Editing a nanobody against a CobW C-terminal domain protein

A tryptophan on one of the target's strands is the most distinctive residue of this site, which runs from that strand across to a helix rich in serines and charged side chains. The target is a CobW C-terminal domain-containing protein from Klebsiella pneumoniae, possibly just one domain of it, and the binder is a 114-residue nanobody. Every structure and binding effect described here is a computational prediction, not a measurement.

Target sequence: MFNTSGFMLEEKVVSATPRFHFVAEKQNDVSSIVVELDYPVDISEVSRVMENLLLSFAEQLMRYKGMLWIDGEPNRLLFQGVQRLYSADWDRPWGDETPHSTLVFIGIQLPEEEIRAAFAGLRR

Starting nanobody: QVQLQESGGGLVQAGGSLRLSCAASGSISSTVVMGWYRQAPGKQREFVAISWLTLNLPAGSVKGRFTISRDNAKNTVYLQMNSLEPEDTAVYYCNVKQGDDSYWGQGTQVTVSA

Predicted structure:
């Protein structure tokens, strides 16, 4: 169960105004980037990378989520964030799985090379 | 330049509690990553707890017993340690990461007697 403390969902009930605004929104302007790491990481280093990414392009980054292989931990760490609202908790043990980290970044016009470069330094 | 001073360590019986403090001095942002690590004799330094943004996460092995908290007005991070066990005996280090820098305190000894 993710802790969403400080995250507010505001649901507005507006009067039903049947207004078909056919906006030719590009279905593809939202994109995702998947980063996979095959080595254990230190959670404070991951957090530092995430803080630096949020400082650089928070307005483009809508959501980030994933699973981390934390050095010294037998359980996987699940995490989810929306802008600066972040939560994480320990999930099931790796067990027979080969441990690894998968991070998914979802946003608009994400700078893929910069995101990938930000995690490249985490290898031990 | 950031300097860290841990305090609150000592000798305590199993089942007891201690509260560690780490005061940071120098130029420090409220969004920095702060955390606690520990090292027992003959072992590698290990993660204990981290505070970043809305995240306050203890290591899995101490979840339910240790709680990290933070007072940004004082640039201080705390580690509340309850239900202490002899296996918790270690030097506890405060860590702050800001930008590309990583800062460590001198450590404070925690000893838990059976």
């Amino acid at each position: 169960m993710f802790n969403t403390s400080g995250f507010m969902l505001e649901e507005k009930v507006v009067s039903a105004t049947p207004r078909f605004h056919f906006v030719a929104e590009k279905q593809n302007d939202v994109s995702s980037i998947v980063v996979e790491l095959d080595y254990p990481v230190d959670i404070s280093e991951v957090s530092r990378v995430m803080e630096n990414l949020l400082l650089s392009f928070a307005e483009q980054l809508m959501r980030y989520k994933g699973m981390l292989w934390i050095d010294g931990e037998p359980n996987r760490l699940l995490f989810q964030g929306v802008q600066r609202l972040y939560s994480a908790d320990w999930d099931r043990p790796w067990g027979d799985e080969t441990p690894h980290s998968t991070l998914v970044f979802i946003g608009i016009q994400l700078p893929e090379e910069e995101i990938r470069a930000a995690f490249a330094g985490l290898r031990r | 330049q950031v300097q860290l001073q841990e305090s609150g360590g000592g000798l305590v019986q199993a089942g007891g509690s201690l509260r560690l403090s780490c005061a940071a001095s120098g130029s420090i942002s409220s969004t920095v990553v702060m955390g606690w690590y520990r090292q027992a004799p003959g072992k590698q330094r290990e993660f204990v707890a981290i505070s970043w943004l809305t995240l306050n996460l203890p290591a899995g092995s101490v979840k339910g017993r240790f709680t990290i908290s933070r007072d940004n007005a004082k640039n201080t991070v705390y580690l509340q340690m309850n239900s202490l066990e002899p296996e918790d005996t270690a030097v506890y280090y405060c860590n702050v990461k800001q930008g590309d820098d990583s800062y460590w305190g001198q450590g404070t000894q925690v000893t838990v007697s059976a």

Numbering runs sequentially along each chain, with no antibody scheme applied. At the start, the nanobody's CDR2 lies along the target's strand from Tyr86 to Trp90, while CDR1 and CDR3 face the helix around target Ser44, Ser47, Arg48 and Glu51. Each round makes one edit to the nanobody and compares the result with the parent, meaning the best design so far.

Round 1 is Thr54Ile, in CDR2, where the threonine hydrogen bonds to the backbone of target Tyr86. The modeled complex suggests that the edit greatly loosens binding relative to the parent. Isoleucine rests against target Leu85 and Tyr86 but has no hydroxyl to offer, and the hydrogen bonds from binder Tyr37 to target Ser44 and binder Trp52 to target Glu51 also vanish. Nonpolar contact is apparently a poor substitute for pairing with the strand's backbone.

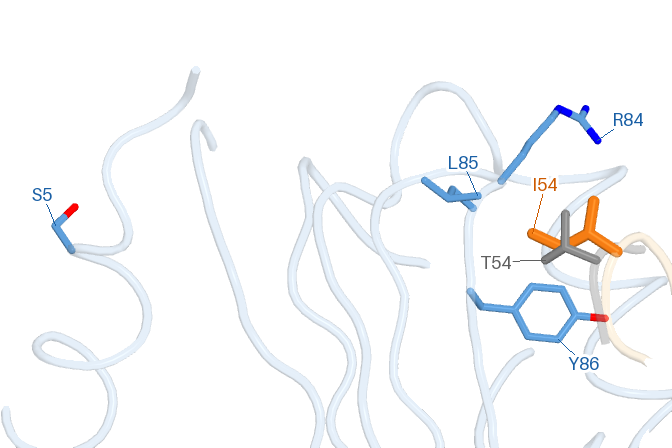
Thr54Ile beside target Arg84, Leu85 and Tyr86, with the old side chain gray, the new one orange and target residues blue. These views use one predicted model apiece and draw its polar contacts as dashes; the text counts only contacts that most of the models share.

Round 2 is Leu55Phe, also in CDR2. The leucine lies against target Tyr86 and Ala88. Set against the parent, the variant is predicted to be a much weaker binder. The ring keeps those neighbors and adds target Ser87, but binder Trp52 loses its bond to target Glu51 and binder Val33 loses part of its contact with the helix. The bulkier residue may be nudging the nanobody out of position.

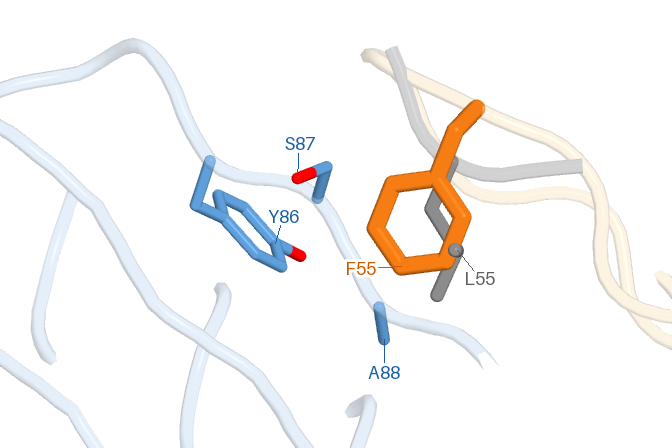
Leu55Phe with target Tyr86, Ser87 and Ala88.

Round 3 is Gly99Thr, in CDR3, where the glycine's backbone hydrogen bonds to target Arg48. On predicted binding, the advantage goes to the parent by a wide margin. The backbone bond survives, but binder Val33 pulls away from target Ser44 and Arg48, and binder Tyr37 loses its bond to target Asp42. A side chain that branches right beside the backbone probably fits this loop badly.

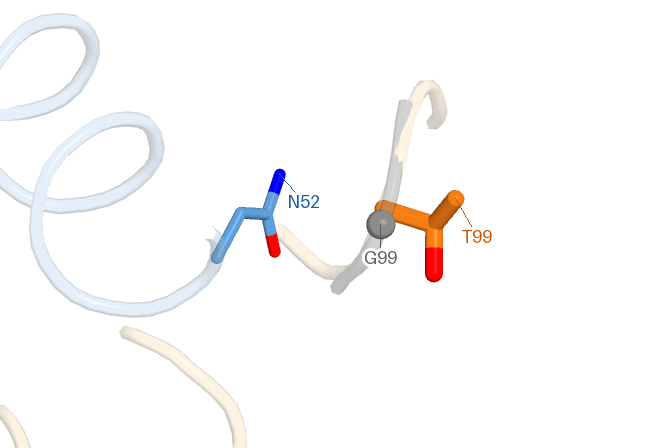
Gly99Thr near target Asn52.

Round 4 is Thr31Trp, in CDR1. The threonine hydrogen bonds to target Glu51. The model suggests that this edit loosens binding sharply. Tryptophan leans against the glutamate without bonding to it, so the likely cost is covering a carboxylate while taking away one of its polar partners.

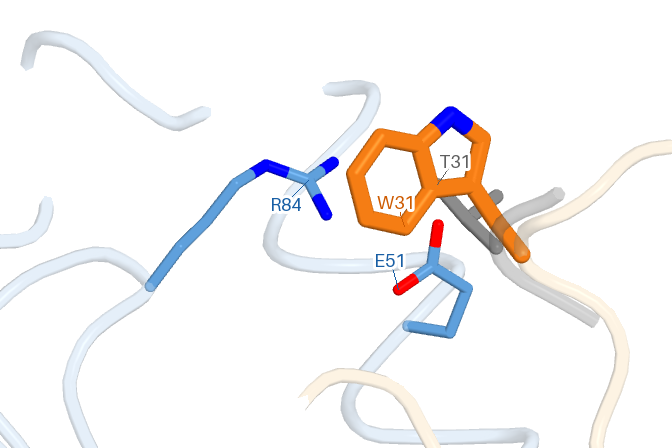
Thr31Trp with target Glu51 and Arg84.

Round 5 is Leu57Tyr, at a CDR2 leucine that nestles against target Leu77 and Trp90. The variant is predicted to be a far weaker binder than the parent. It cannot be placed reliably on the target, so there are no new contacts to interpret. My guess is that this hydrophobic patch has no room for a longer ring with a polar tip.

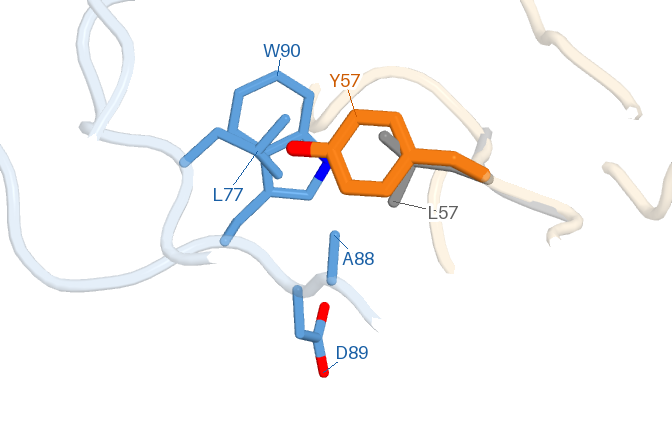
Leu57Tyr laid onto the parent's pose, with target Leu77, Ala88, Asp89 and Trp90.

Round 6 is Thr54Val, again replacing the threonine that bonds to the backbone of target Tyr86. The computed comparison strongly favors the parent. Here too no trustworthy complex emerges. Still, valine is nearly threonine's shape with a methyl in place of the hydroxyl, so this result and the isoleucine one together point to the hydroxyl as the important feature.

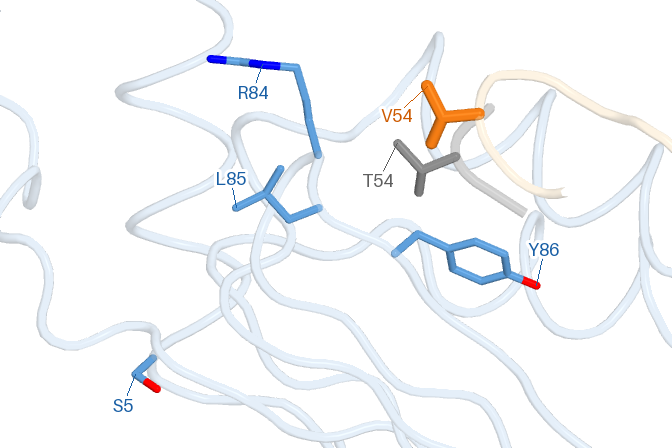
Thr54Val with target Arg84, Leu85 and Tyr86.

Round 7 is Val33Gln, in CDR1, where the valine sits against target Ser44, Ser47 and Arg48. The modeled complex suggests looser binding than the parent's. Glutamine hydrogen bonds to both serines, including the backbone of Ser44, but binder Tyr37 leaves target Asp42 and binder Ile50 leaves target Ile43. The longer side chain seems to gain its bonds at its neighbors' expense.

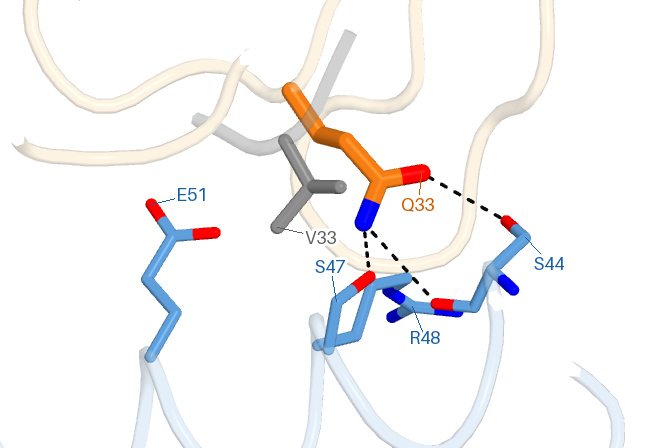
Val33Gln with target Ser44, Ser47, Arg48 and Glu51.

Round 8 is Asp100Thr, in CDR3. The aspartate hydrogen bonds to target Arg48 through its backbone. Against the parent, this variant is expected to be a weaker binder. Threonine keeps that bond, while binder Val33 loses touch with the same arginine. Branching next to the backbone may disturb the loop, but the contacts do not settle the cause.

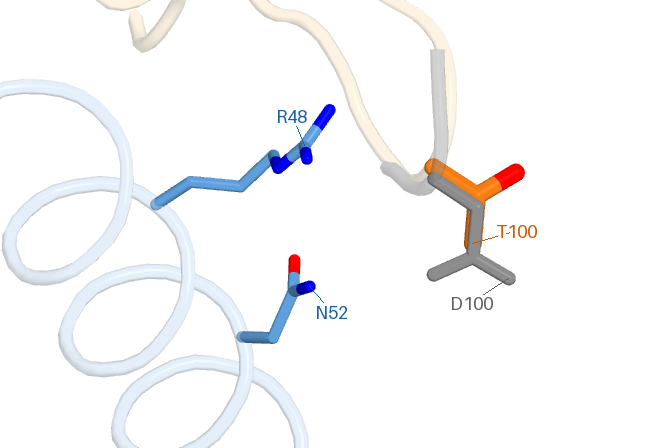
Asp100Thr with target Arg48 and Asn52.

Round 9 is Lys97Ser, also in CDR3. The lysine hydrogen bonds to target Ser44 and stretches along Ser44, Glu45 and Arg48. In predicted binding, the advantage goes to the variant, which becomes the parent. Serine touches only Arg48. Elsewhere, binder Tyr37 gains a bond to the backbone of target Ser44, Phe47 reaches target Trp90 and Thr31 reaches target Arg84, although binder Val33 and Ile50 give up some helix contact. Removing a long, positive side chain from beside an arginine plausibly relieves both crowding and repulsion.

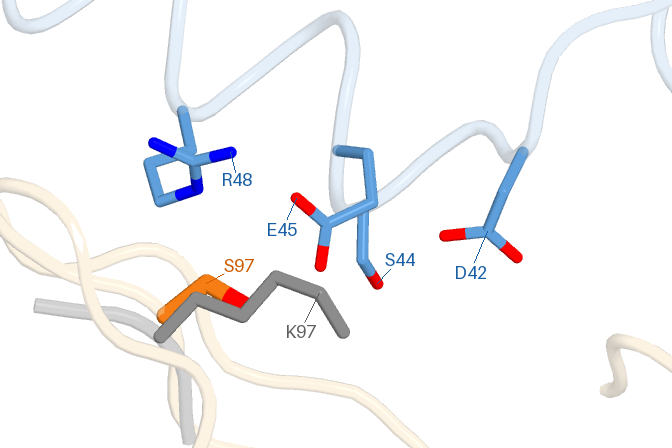
Lys97Ser with target Asp42, Ser44, Glu45 and Arg48.

Round 10 is Val33Ile. In the new parent, the valine touches target Ser44 and Ser47. The model suggests that the edit loosens binding a great deal. Isoleucine meets Ser47 and Arg48 instead, and the recently gained contacts from binder Thr31 to target Arg84 and binder Phe47 to target Trp90 disappear. Even one extra carbon appears to be too much against this part of the helix.

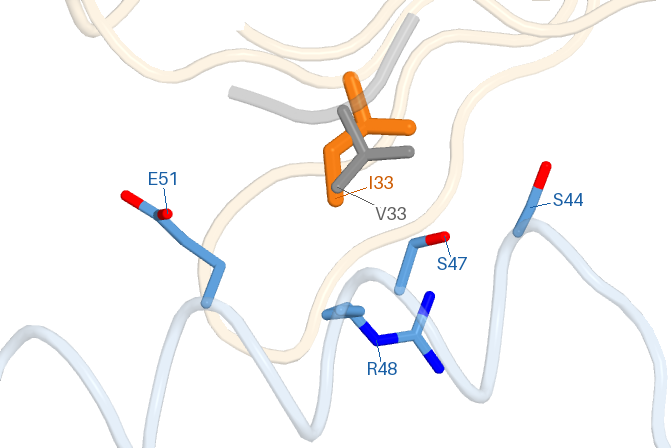
Val33Ile with target Ser44, Ser47, Arg48 and Glu51.

Round 11 is Thr31Val, at the threonine that bonds to target Glu51 and now also touches target Arg84. The variant is predicted to bind much more weakly than the parent. Valine lies against the target's Glu51 and Leu55 with no hydrogen bond, and binder Tyr37 loses a bond to target Ser44. Since both a large and a similarly sized replacement fare badly, the missing hydroxyl is the likeliest explanation.

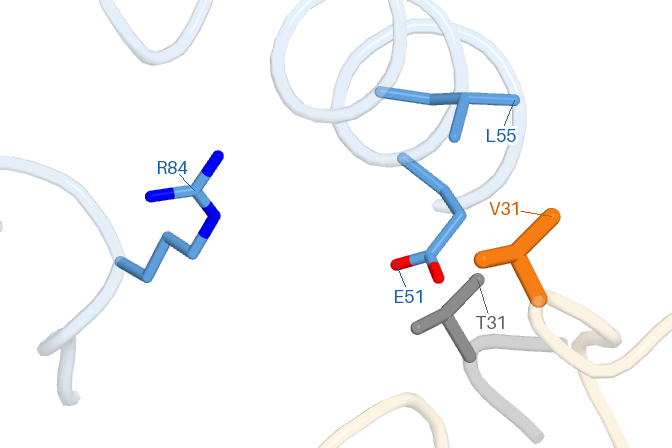
Thr31Val with target Glu51, Leu55 and Arg84.

Round 12 is Leu55Ile, at the binder leucine resting on target Tyr86 and Ala88. For modeled binding, the parent has a large advantage. Like phenylalanine, isoleucine adds contact with target Ser87, while binder Val33 slips off target Ser44 and binder Tyr37 loses its bond to target Asp42. Isoleucine is the same size as leucine, so the position seems to care about shape and not merely volume.

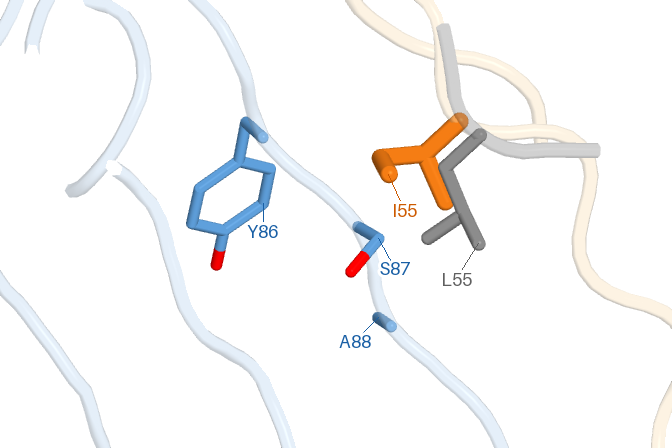
Leu55Ile with target Tyr86, Ser87 and Ala88.

Round 13 is Ser97Ala, where the serine touches target Arg48. The modeled complex suggests that the edit tightens binding, and it is carried forward. Alanine keeps the arginine contact, while binder Thr31 leaves target Arg84 and binder Tyr37 gives up a bond to target Ser44, so the contacts alone do not explain the gain. The serine hydroxyl has no hydrogen bond to the target, and perhaps a plain methyl is cheaper to bury.

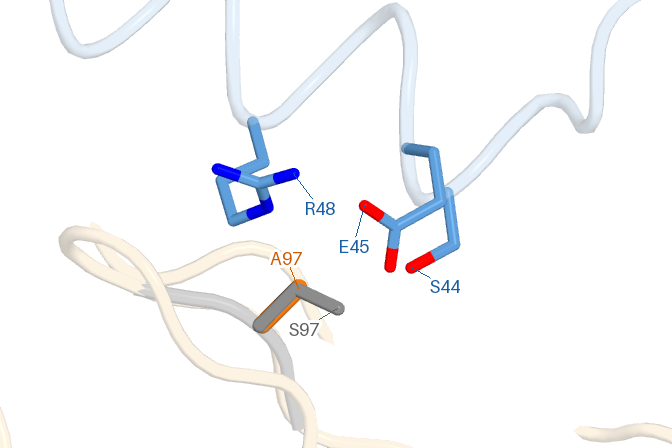
Ser97Ala with target Ser44, Glu45 and Arg48.

Round 14 is Val33Pro. By this stage the valine touches only target Ser47. Set against the parent, the variant is a stronger predicted binder, and it becomes the new parent. Proline contacts both Ser47 and Arg48. Isoleucine reaches those same residues, so the difference probably lies in proline's compact ring, which also restrains the backbone and may hold CDR1 in a suitable shape.

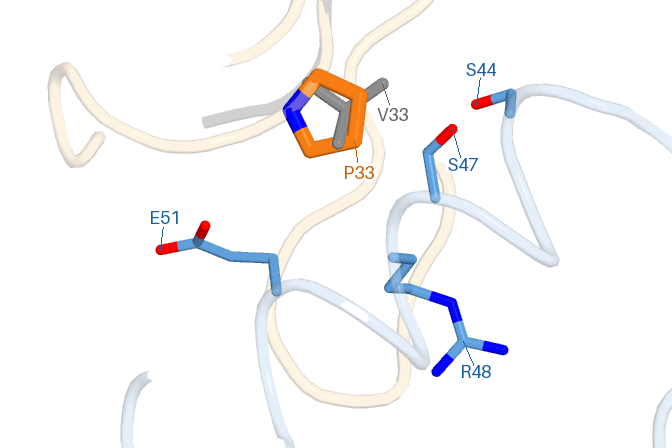
Val33Pro with target Ser44, Ser47, Arg48 and Glu51.

Round 15 is Asp100Tyr, at an aspartate that now only grazes target Arg48. On predicted binding it is roughly a tie, and the parent stays. Tyrosine just brushes Arg48 and Asn52, which suggests a position at the rim of the interface. The negative charge looks dispensable in this parent, so lost charge is a doubtful explanation for the earlier threonine result.

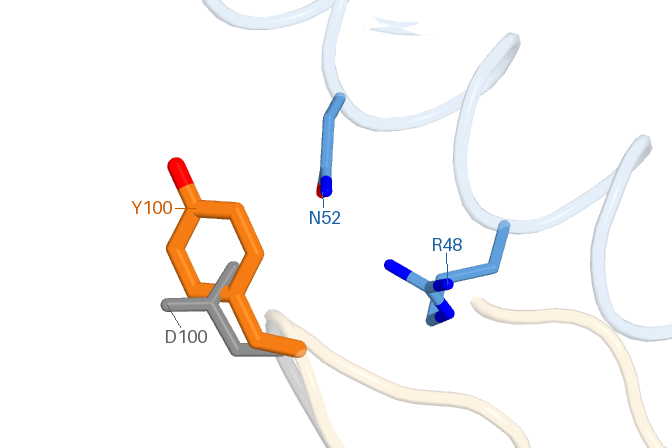
Asp100Tyr with target Arg48 and Asn52.

Round 16 is Pro33Tyr, replacing the proline that sits against target Ser47 and Arg48. The model suggests much looser binding than the parent's. Tyrosine contacts target Ser44 and Ser47, while binder Asn95 loses a hydrogen bond to Ser44 and binder Gly99 loses its backbone bond to Arg48. As with glutamine and isoleucine, extra bulk probably holds the surrounding residues off the helix.

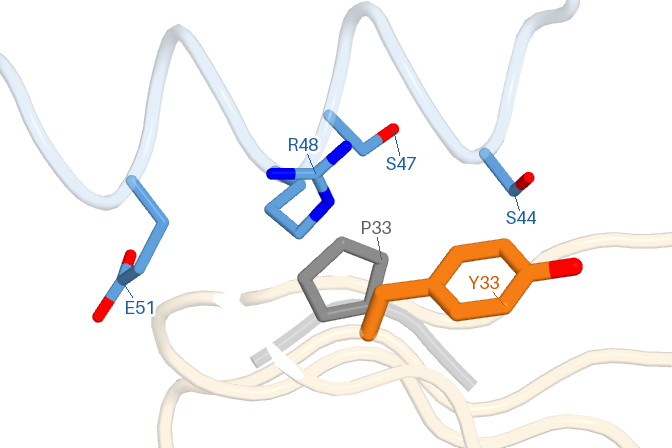
Pro33Tyr with target Ser44, Ser47, Arg48 and Glu51.

Round 17 is Gly99Ala. The glycine's backbone now bonds to both target Arg48 and Asn52. The variant is predicted to be an about equivalent binder, so the parent is kept. Alanine preserves both bonds. The loop seems to have room for a methyl, though threonine's branched side chain was too much in an earlier parent.

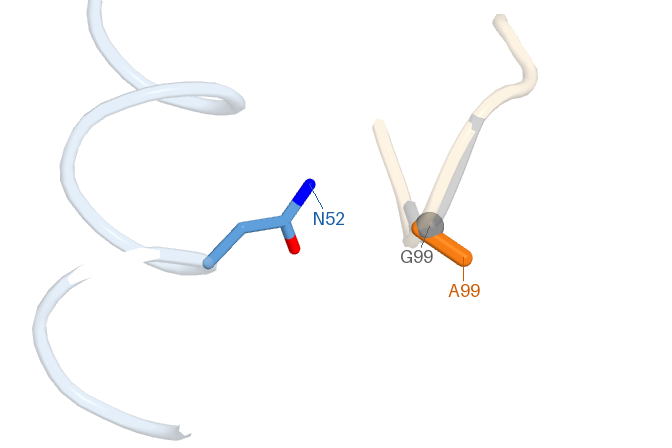
Gly99Ala near target Asn52.

The best design overall carries Val33Pro and Lys97Ala, the latter reached by way of serine. It is predicted to bind far better than the starting nanobody, and its interface is modeled with confidence.

Final nanobody: QVQLQESGGGLVQAGGSLRLSCAASGSISSTVPMGWYRQAPGKQREFVAISWLTLNLPAGSVKGRFTISRDNAKNTVYLQMNSLEPEDTAVYYCNVAQGDDSYWGQGTQVTVSA

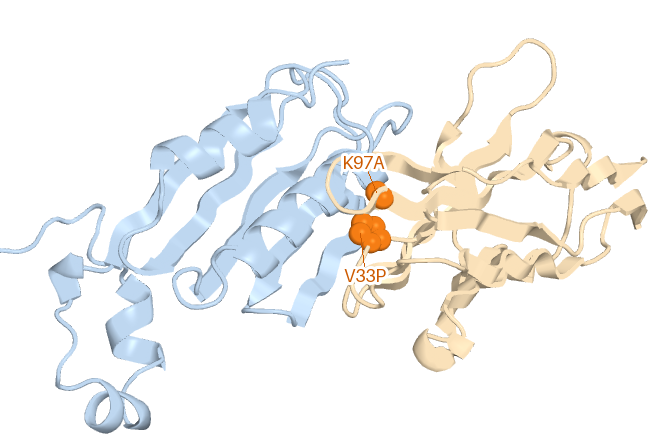
The whole final complex, with the target pale blue, the binder pale orange and the side chains that differ from the start as orange spheres.

So what does this target want? Along its strand, the predictions favor a hydroxyl at binder position 54 for the backbone of target Tyr86, and leucines at binder 55 and 57 for the surface formed by target Tyr86, Ala88, Leu77 and Trp90. On the helix they favor a hydroxyl at binder 31 for target Glu51, and compact residues facing Ser47 and Arg48, with proline at 33 and alanine at 97 the best of those tried. Binder 99 works through its backbone and accepts glycine or alanine, while 100 accepts aspartate or tyrosine.

Several unedited residues also carry the modeled interface, though their importance is untested. Binder Trp52 spans the helix and target Tyr86, Phe47 and Ile50 cover target Ile43, Tyr37 bonds to target Asp42 and Ser44, and Lys63 forms a salt bridge with target Asp89.

The predictions argue against trading either key threonine for a hydrophobic residue, reshaping the two leucines, adding bulk at 33, keeping a long positive side chain at 97, or putting threonine at 99 or 100. An edit that adds contacts locally often costs others across the interface, so the predictions favor side chains that let the whole nanobody stay seated.